# Editing a nanobody against a DUF695 protein

The target is a DUF695 domain-containing protein from Hyphomicrobiales, possibly a single domain of it.

Target sequence: MRRKGELSRAAIDHGWPFQVALPTEDERGERLRFDRDAERFCRGLHLSLAPRQHHVCRDDKWWTIYCFAEAEHAERFRKAFDGVPFDPRERGKGRSWMKWEASPKHRGP

Starting nanobody (both chains are numbered sequentially): EVQLVESGGGLVQAGESLRLSCAASGSLSSSATLGWYRQPPGKQREGVAAIYAAGYTSYAESVKGRFAISKANAKNTVYLQMNSLRPEDTAVYYCKVRNNQQFYWGQGTQVTVSS

Backbone model:
């Protein structure tokens, strides 16, 4: 996946709006193995995983965001890997695009 | 807070078997992930096996068919059955748990396989 021709974050949020956050593994080898395990799990159950994951940061902790086209697929993944629901509206804007911020819903319309 | 204690390591001959145990103190979520990692002498730590919620398992290519990860019915202990051991399996073996989005490591247990 190269930056040229990659789907934008907005395109991912539109096509795969049901998202799950997992804490990112600290070591590269552990991250690669987990990514393989997650992809294999999704393929075996025909889950609608997006072609790319996203990363966000909160309180100096990195999270990997797995995005799904169907809510029940996201919930199956969340349960299998002990994940947390992620609302794309909680992502920072502009220069803060990698931040995991408070949901606009909790601040009202 | 989760504390992990590994046991079952030791010195064995090539071709023999060992079973490692990792007992977790404290409360584990039913969806906690448990895994085994190892650090060979002079090398970086590498993943060996993992067991996820619902019993889904994963293995490093170098141990497939020889090692088996499992959980006890008591739910706070994970095992690694290591068969057909080879000298290259010599390492300190660590238990790792992901519970409620937190990572916990054991102190490690030495496995030495002589030829």
């Amino acid at each position: 996946m190269r930056r040229k021709g990659e789907l934008s974050r907005a395109a991912i949020d539109h096509g795969w709006p049901f998202q799950v956050a997992l804490p990112t593994e600290d070591e590269r080898g552990e991250r690669l193995r987990f990514d393989r395990d997650a992809e294999r799990f999704c393929r075996g159950l025909h889950l609608s995983l997006a072609p790319r994951q996203h990363h966000v940061c909160r309180d100096d902790k990195w999270w990997t965001i797995y995005c799904f086209a169907e809510a029940e697929h996201a919930e199956r993944f969340r349960k299998a890997f002990d994940g947390v629901p992620f609302d794309p509206r909680e992502r920072g804007k502009g220069r803060s695009w990698m931040k995991w911020e408070a949901s606009p819903k909790h601040r009202g319309p | 807070e989760v504390q992990l204690v590994e046991s079952g390591g030791g010195l064995v001959q090539a071709g023999e078997s060992l079973r490692l145990s990792c007992a977790a103190s404290g409360s584990l979520s039913s969806s906690a992930t448990l895994g085994w990692y190892r650090q060979p002498p002079g090398k970086q730590r590498e993943g060996v096996a993992a067991i996820y919620a619902a019993g889904y398992t994963s293995y490093a290519e170098s141990v497939k068919g020889r090692f088996a990860i499992s959980k006890a019915n008591a739910k706070n202990t994970v095992y690694l059955q290591m068969n057909s051991l080879r000298p290259e399996d010599t390492a300190v073996y660590y238990c790792k748990v992901r519970n409620n989005q937190q990572f916990y490591w054991g102190q490690g247990t030495q496995v030495t396989v002589s030829s």

Every structure and binding effect here comes from computation, and nothing has been measured.

## 1. T33I

Thr33, in the binder's CDR1, has no lasting contact with the target. What T33I does, basically, is boost predicted binding.

Ile33 lies against the target's Phe34, Phe81 and Asp82. Swapping a hydroxyl for a longer hydrocarbon branch probably lets it cover the two aromatic rings. Polar contacts shift too: among other changes, the binder's Ser31 gains a hydrogen bond to the backbone of target Lys79, while its Lys96 loses a salt bridge to Glu30. This variant becomes the parent, the design that receives the next edit.

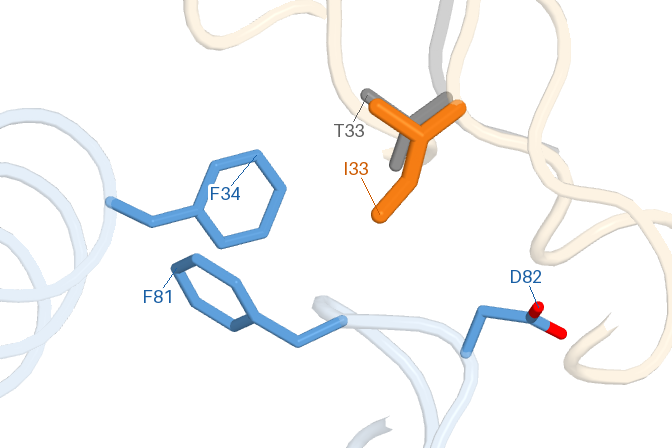
T33I beside target Phe34, Phe81 and Asp82, with the old side chain gray, the new one orange and target residues blue. Each close-up shows one of several predicted models, with close polar atoms joined by dashes; the description keeps to bonds found in a majority of the models.

## 2. I33L

The binder's Ile33, resting on target Phe34, Phe81 and Asp82, becomes its isomer leucine. For this variant, the interface is predicted to bind far worse.

Leu33 reaches only Phe81, and the binder's Ser31 trades its bond to the Lys79 backbone for one to Asp82. Leucine is just as greasy but branches farther from the backbone, so shape seems to matter here. Ile33 stays.

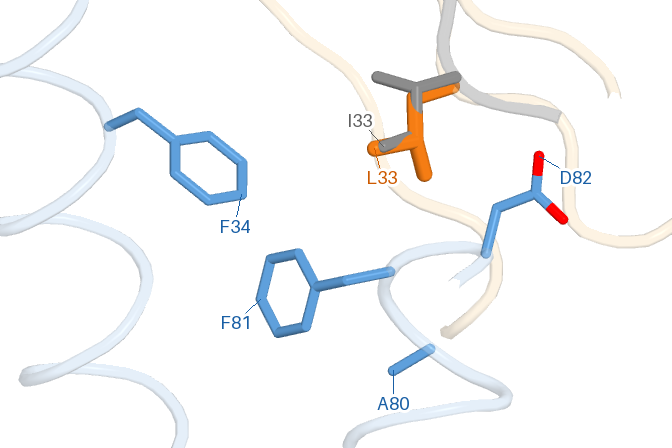
I33L with target Phe34, Ala80, Phe81 and Asp82.

## 3. Y52W

Tyr52, in the binder's CDR2, sits against target Phe34, Asp37 and Phe81 and hydrogen-bonds to Asp37. Y52W likely disfavors complex formation, and strongly.

The variant has no reliable modelled position on the target. Tryptophan is bulkier and lacks the hydroxyl, either of which could spoil the fit. The parent keeps Tyr52.

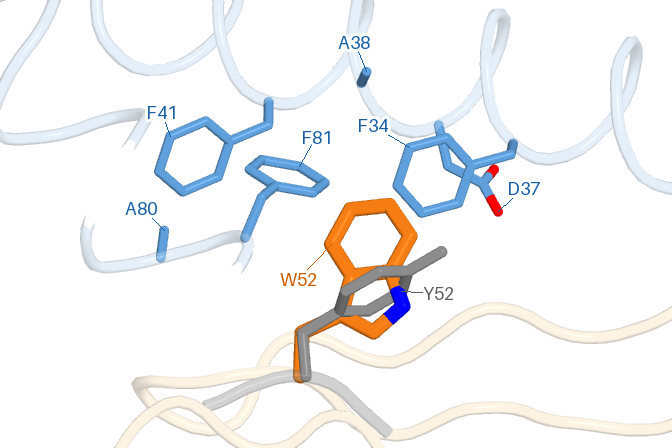
Y52W with target Phe34, Asp37, Phe41 and Phe81.

## 4. N100S

In CDR3, the binder's Asn100 hydrogen-bonds to target Asp82 through its backbone. What N100S does is sharply reduce predicted binding.

No trustworthy arrangement of the complex emerges. Serine could make the same backbone bond, so that contact doesn't explain the loss. Asparagine may help shape the loop, and it stays.

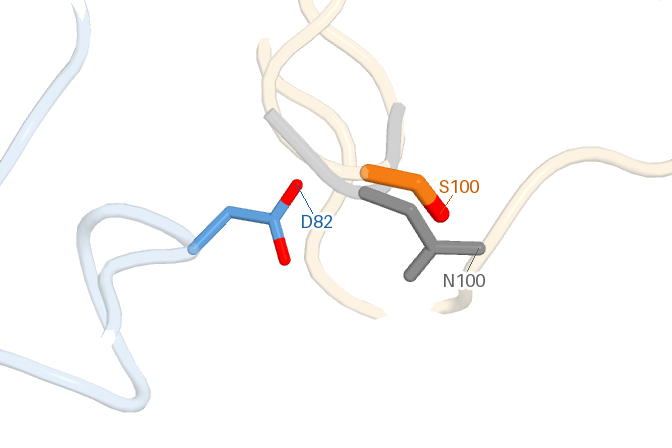
N100S near target Asp82.

## 5. Y52R

This edit puts arginine in place of the binder's Tyr52, which touches target Phe34 and Phe81 and bonds to Asp37. The resulting interface is expected to bind worse.

Arg52 forms a salt bridge with Asp37, bonds to the Ala80 backbone and still touches Phe81. But it leaves Phe34, and the binder's Ser58 loses its own bond to Asp37. The charge pair apparently cannot make up for the ring, so the parent stands.

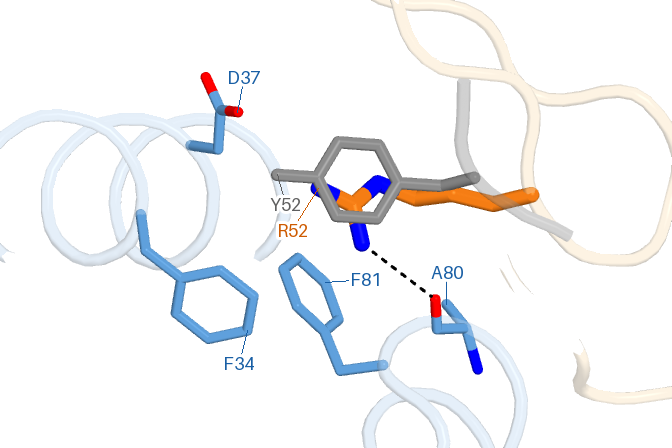
Y52R with target Phe34, Asp37, Ala80 and Phe81.

## 6. F103V

Phe103, late in the binder's CDR3, leans on target Pro23 and Glu25. F103V likely leaves complex formation about unaffected.

Val103 makes no persistent contact, and the binder's Arg98 comes away from target Phe34. The ring's contacts seem to be worth little. The edit is not kept.

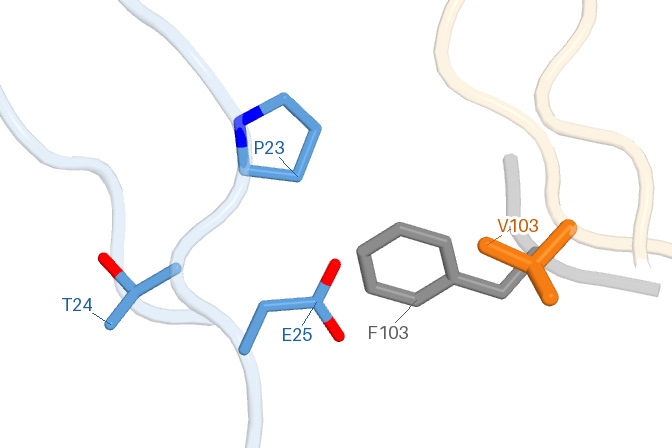
F103V beside target Pro23, Thr24 and Glu25.

## 7. N99H

The binder's Asn99, in CDR3, only grazes target Asp82. What N99H does, in the model, is cut binding steeply.

His99 is just as loosely in touch with Asp82, but other binder residues shift. Arg98 loses its contact with Asp82, Gln101 loses a hydrogen bond to it, and Ser31 switches from the Lys79 backbone to Asp82. The larger ring may disturb how the loops sit around this aspartate. Asn99 remains.

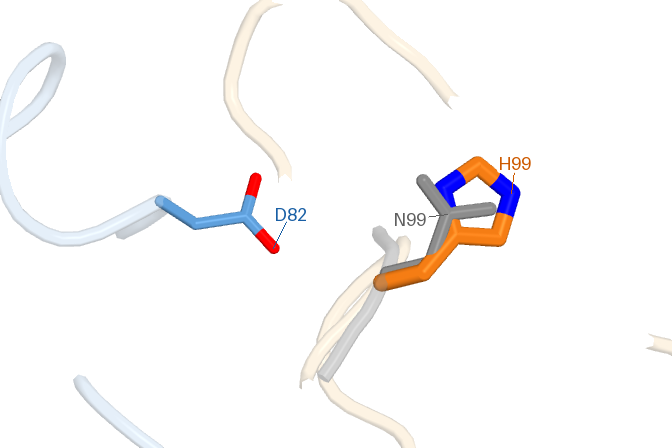
N99H near target Asp82.

## 8. Y56F

Tyr56, in the binder's CDR2, rests on target Asp37 and hydrogen-bonds to Arg40. For the Y56F variant, the modelled interface binds better.

Phe56 lies against Asp37, Arg40 and Phe41. The backbone of binder Thr57 now bonds to Arg40, and binder Lys64 is no longer close to that like charge. Without its hydroxyl, the ring probably settles more comfortably on the target helix. This is the new parent.

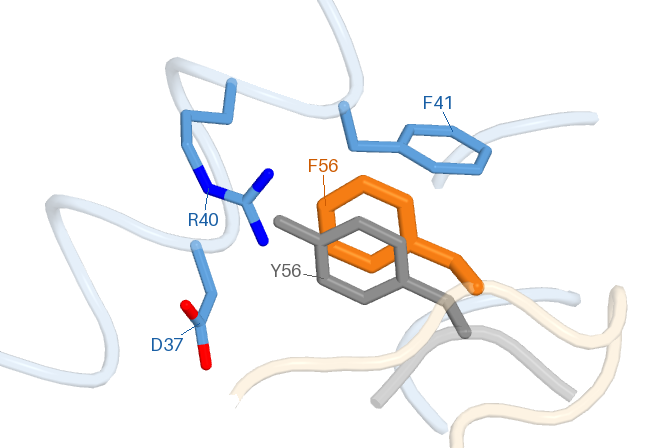
Y56F with target Asp37, Arg40 and Phe41.

## 9. Y52S

The binder's Tyr52, spanning target Phe34, Asp37 and Phe81, shrinks to serine. Y52S likely works heavily against complex formation.

The prediction settles on no dependable binding position. Serine has a hydroxyl, but it is presumably too short to reach Asp37 or cover the phenylalanines. Tyr52 is retained.

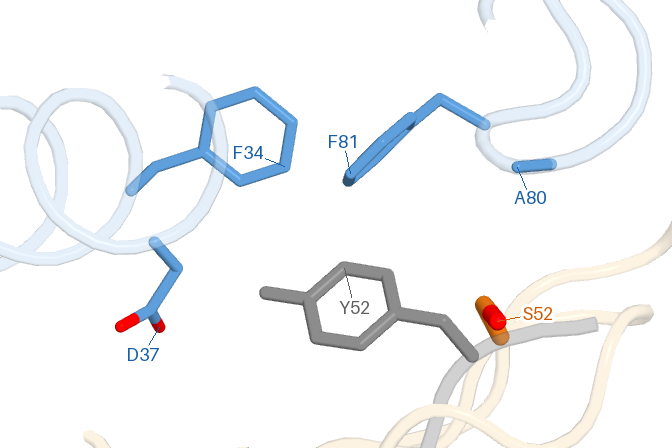
Y52S with target Phe34, Asp37, Ala80 and Phe81.

## 10. Y52K

Lysine now replaces the binder's Tyr52, with its bond to target Asp37 and its contacts with Phe34 and Phe81. What Y52K does, basically, is greatly weaken predicted binding.

Like arginine, Lys52 pairs with Asp37 and touches Phe81 but misses Phe34. The binder's Ala53 also leaves target Ala80. Taken together, the substitutions suggest that this spot needs a ring of the right size plus a hydrogen-bond donor. Tyrosine supplies both and stays.

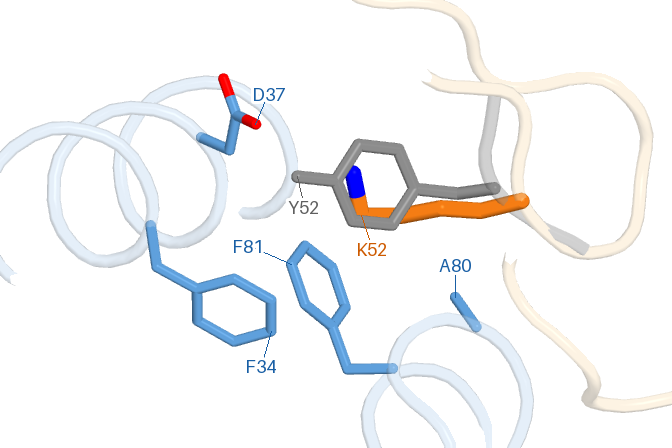
Y52K with target Phe34, Asp37, Ala80 and Phe81.

## 11. S29R

Ser29, in the binder's CDR1, just brushes target Asp82. With S29R, the interface is computed to bind much worse.

Arg29 makes a salt bridge to Asp82, but the binder's Arg98 loses its contact with that residue and Gln101 loses a hydrogen bond to it. Ser31 again gives up the Lys79 backbone. The new partner seems to disrupt more than it adds, and the edit is dropped.

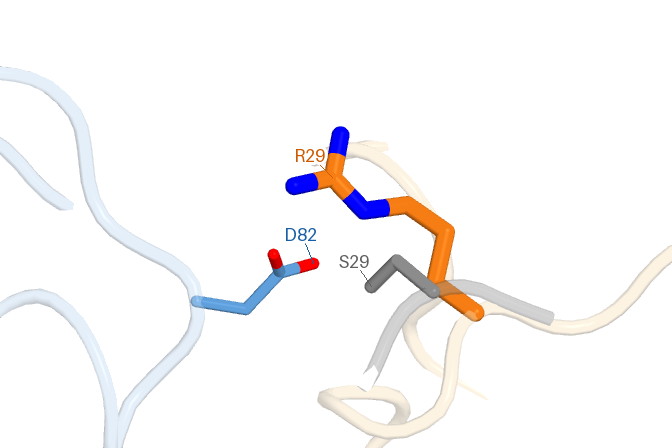
S29R beside target Asp82.

## 12. F103I

The binder's Phe103, lying against target Pro23 and Glu25, becomes isoleucine. F103I likely makes little difference to complex formation.

Ile103 only skims Glu25. As with valine, giving up the ring appears to cost little. The parent is unchanged.

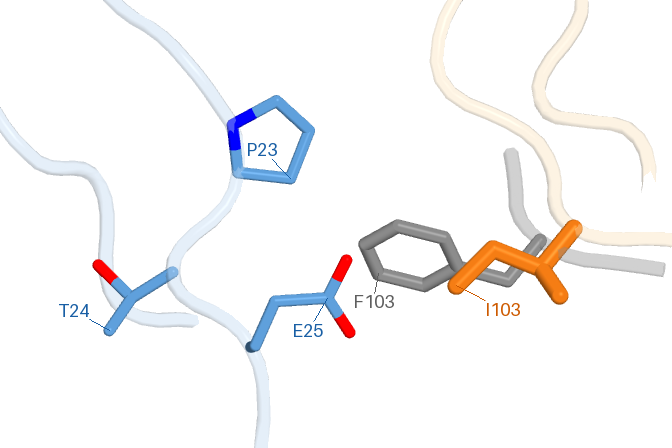
F103I beside target Pro23, Thr24 and Glu25.

## 13. A54L and F103L

The binder's Ala54, in CDR2, has only a faint contact with target Phe41, while its Phe103 touches Pro23 and Glu25. What these edits do together is leave predicted binding about as it was.

Leu54 grazes target Ala80, Leu103 holds no regular contact, and binder Arg98 leaves Phe34. Neither leucine seems to find a useful surface, though their separate effects are unknown. Neither is carried forward.

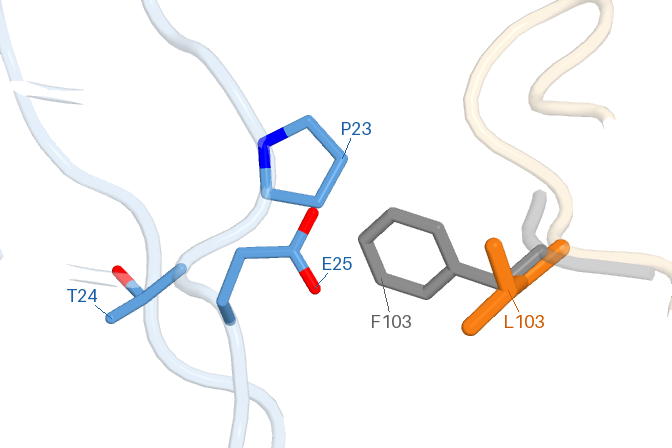
F103L beside target Pro23, Thr24 and Glu25.

## 14. R98L

Arg98, in the binder's CDR3, touches target Pro23, Phe34 and Asp82 and forms a salt bridge with Glu25. For the R98L variant, the interface is predicted to bind far worse.

Leu98 keeps only Pro23. The binder's Ser31 also loses its bond to the Lys79 backbone, and Ala53 loses Ala80. Arginine probably suits this place because it offers both a long stem for packing and a charged tip. It stays.

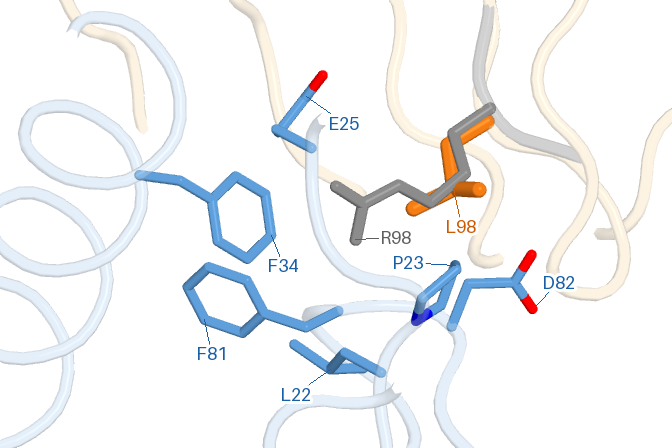
R98L with target Pro23, Glu25, Phe34, Phe81 and Asp82.

## 15. A53G and F103S

The binder's Ala53, in CDR2, rests on target Ala80, and its Phe103 on Pro23 and Glu25. This pair of edits likely favors complex formation.

Gly53 makes a backbone-to-backbone hydrogen bond with Ala80, while Ser103 has no lasting contact. The binder's Arg98 gains a bond to the Pro23 backbone and lets go of Asp82. Removing the methyl may let CDR2 draw closer, but neither edit is tested alone, so the credit belongs to the pair. Both enter the new parent.

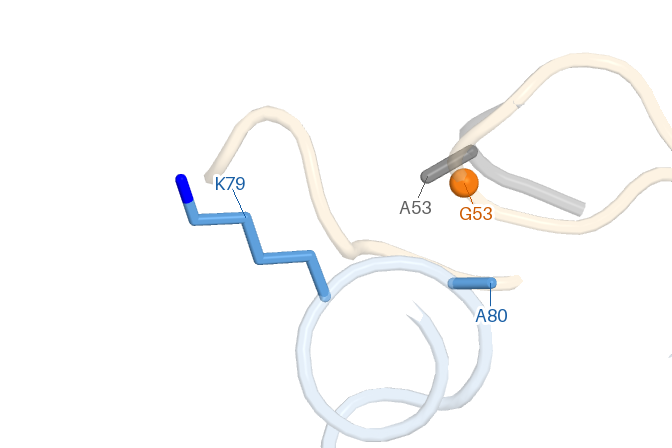
A53G beside target Lys79 and Ala80.

## 16. N100V

Valine replaces the binder's Asn100, whose backbone bonds to target Asp82. What N100V does is lower predicted binding by a wide margin.

Val100 keeps that bond and adds contacts with Pro23, Trp63 and Val84. However, the binder's Ser31 leaves Lys79 and its Ile33 leaves Asp82. Since serine also fares badly here, asparagine may support a loop shape that neither replacement does. The parent keeps it.

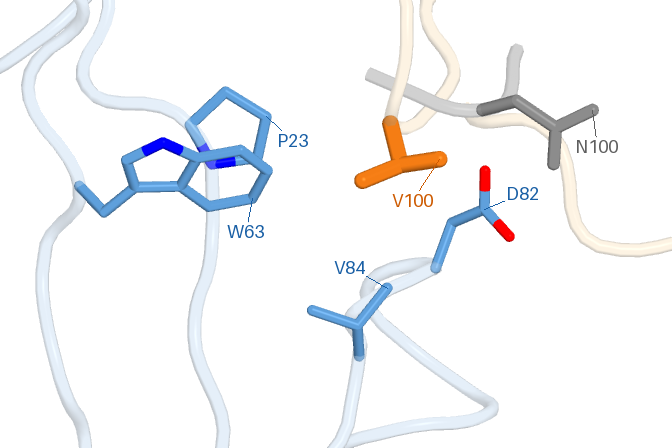
N100V with target Pro23, Trp63, Asp82 and Val84, with the old binder laid onto the new pose.

## 17. A50Q

Ala50, in the binder's CDR2, makes only glancing contact with target Arg33. For the A50Q variant, the modelled interface binds about the same.

Gln50 lies against Arg33, and the binder's Tyr52 gains a hydrogen bond to it. There seems to be room for a longer side chain, but the added contacts bring no clear benefit. Ala50 remains.

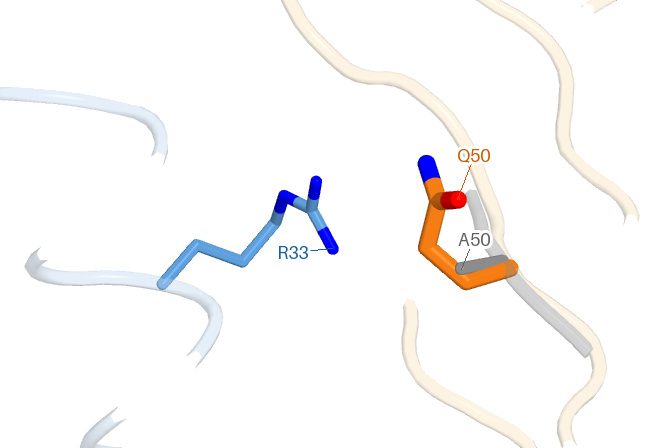
A50Q beside target Arg33.

## 18. F56Q

The binder's Phe56 covers target Asp37, Arg40 and Phe41. F56Q likely disfavors complex formation severely.

The variant cannot be placed on the target with confidence. Tyrosine and phenylalanine both sit against this helix, which suggests a need for a flat ring that flexible, polar glutamine cannot meet. Phe56 stays.

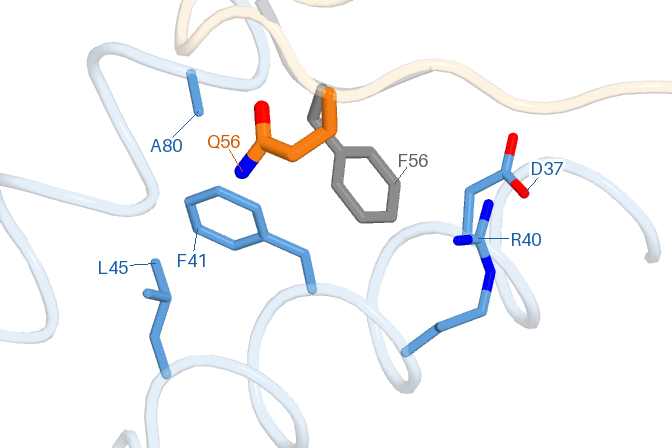
F56Q with target Asp37, Arg40 and Phe41, with the variant laid onto the earlier design's pose.

## 19. R98S

In this parent, the binder's Arg98 touches target Pro23 and Phe34, bonds to the Pro23 backbone and pairs with Glu25. What R98S does, basically, is reduce predicted binding drastically.

Ser98 holds on to nothing, and the binder's Ile33 loses Phe34. Like leucine, serine lacks arginine's reach and charge, which probably explains both results. The edit is dropped.

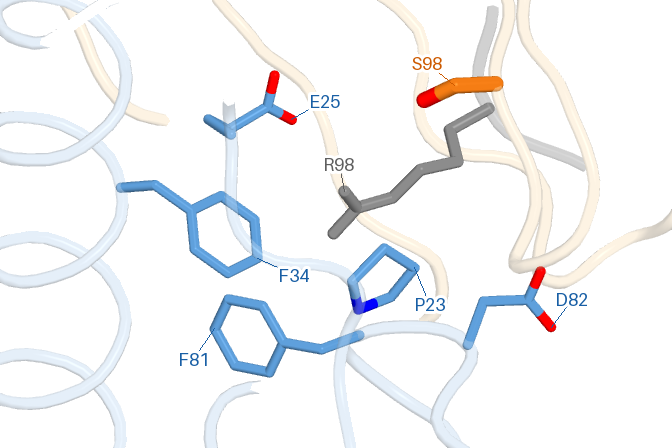
R98S with target Pro23, Glu25, Phe34, Phe81 and Asp82.

## The best design

The best design is variant 15, carrying T33I, A53G, Y56F and F103S. It is predicted to bind far better than the starting nanobody, with a confidently modelled interface.

Final sequence: EVQLVESGGGLVQAGESLRLSCAASGSLSSSAILGWYRQPPGKQREGVAAIYGAGFTSYAESVKGRFAISKANAKNTVYLQMNSLRPEDTAVYYCKVRNNQQSYWGQGTQVTVSS

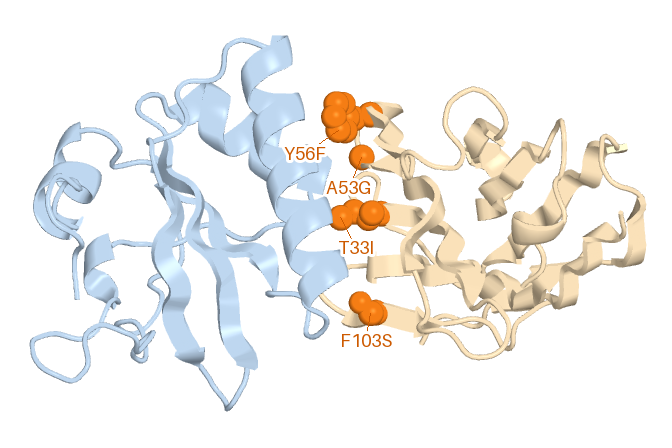
The final complex, with the target pale blue, the binder pale orange and side chains that differ from the start shown as orange spheres.

## What this target wants

The predictions favor closely fitted side chains on the target's helices. On the binder, that means isoleucine at 33 against target Phe34 and Phe81, tyrosine at 52 to touch the same rings and bond to Asp37, and phenylalanine at 56 over Arg40 and Phe41. Glycine at 53, bonded to the Ala80 backbone, is favored together with serine at 103, a position that otherwise tolerates several side chains.

In CDR3, the predictions favor arginine at 98, reaching target Pro23, Phe34 and Glu25, and asparagines at 99 and 100 near Asp82. The binder's Tyr37, Ser58, Lys96 and Gln101 also contact the target, but no edit tests them.

The edits to avoid, on these predictions, are trading the rings at 52 and 56 for polar or charged side chains, enlarging 52, shortening 98, and adding bulk near target Asp82 at 29 or 99. Several large losses also coincide with binder Ser31 leaving the Lys79 backbone, so that bond looks worth preserving. None of the new salt bridges at 29 or 52 improves predicted binding, which suggests that fit matters more here than added charge.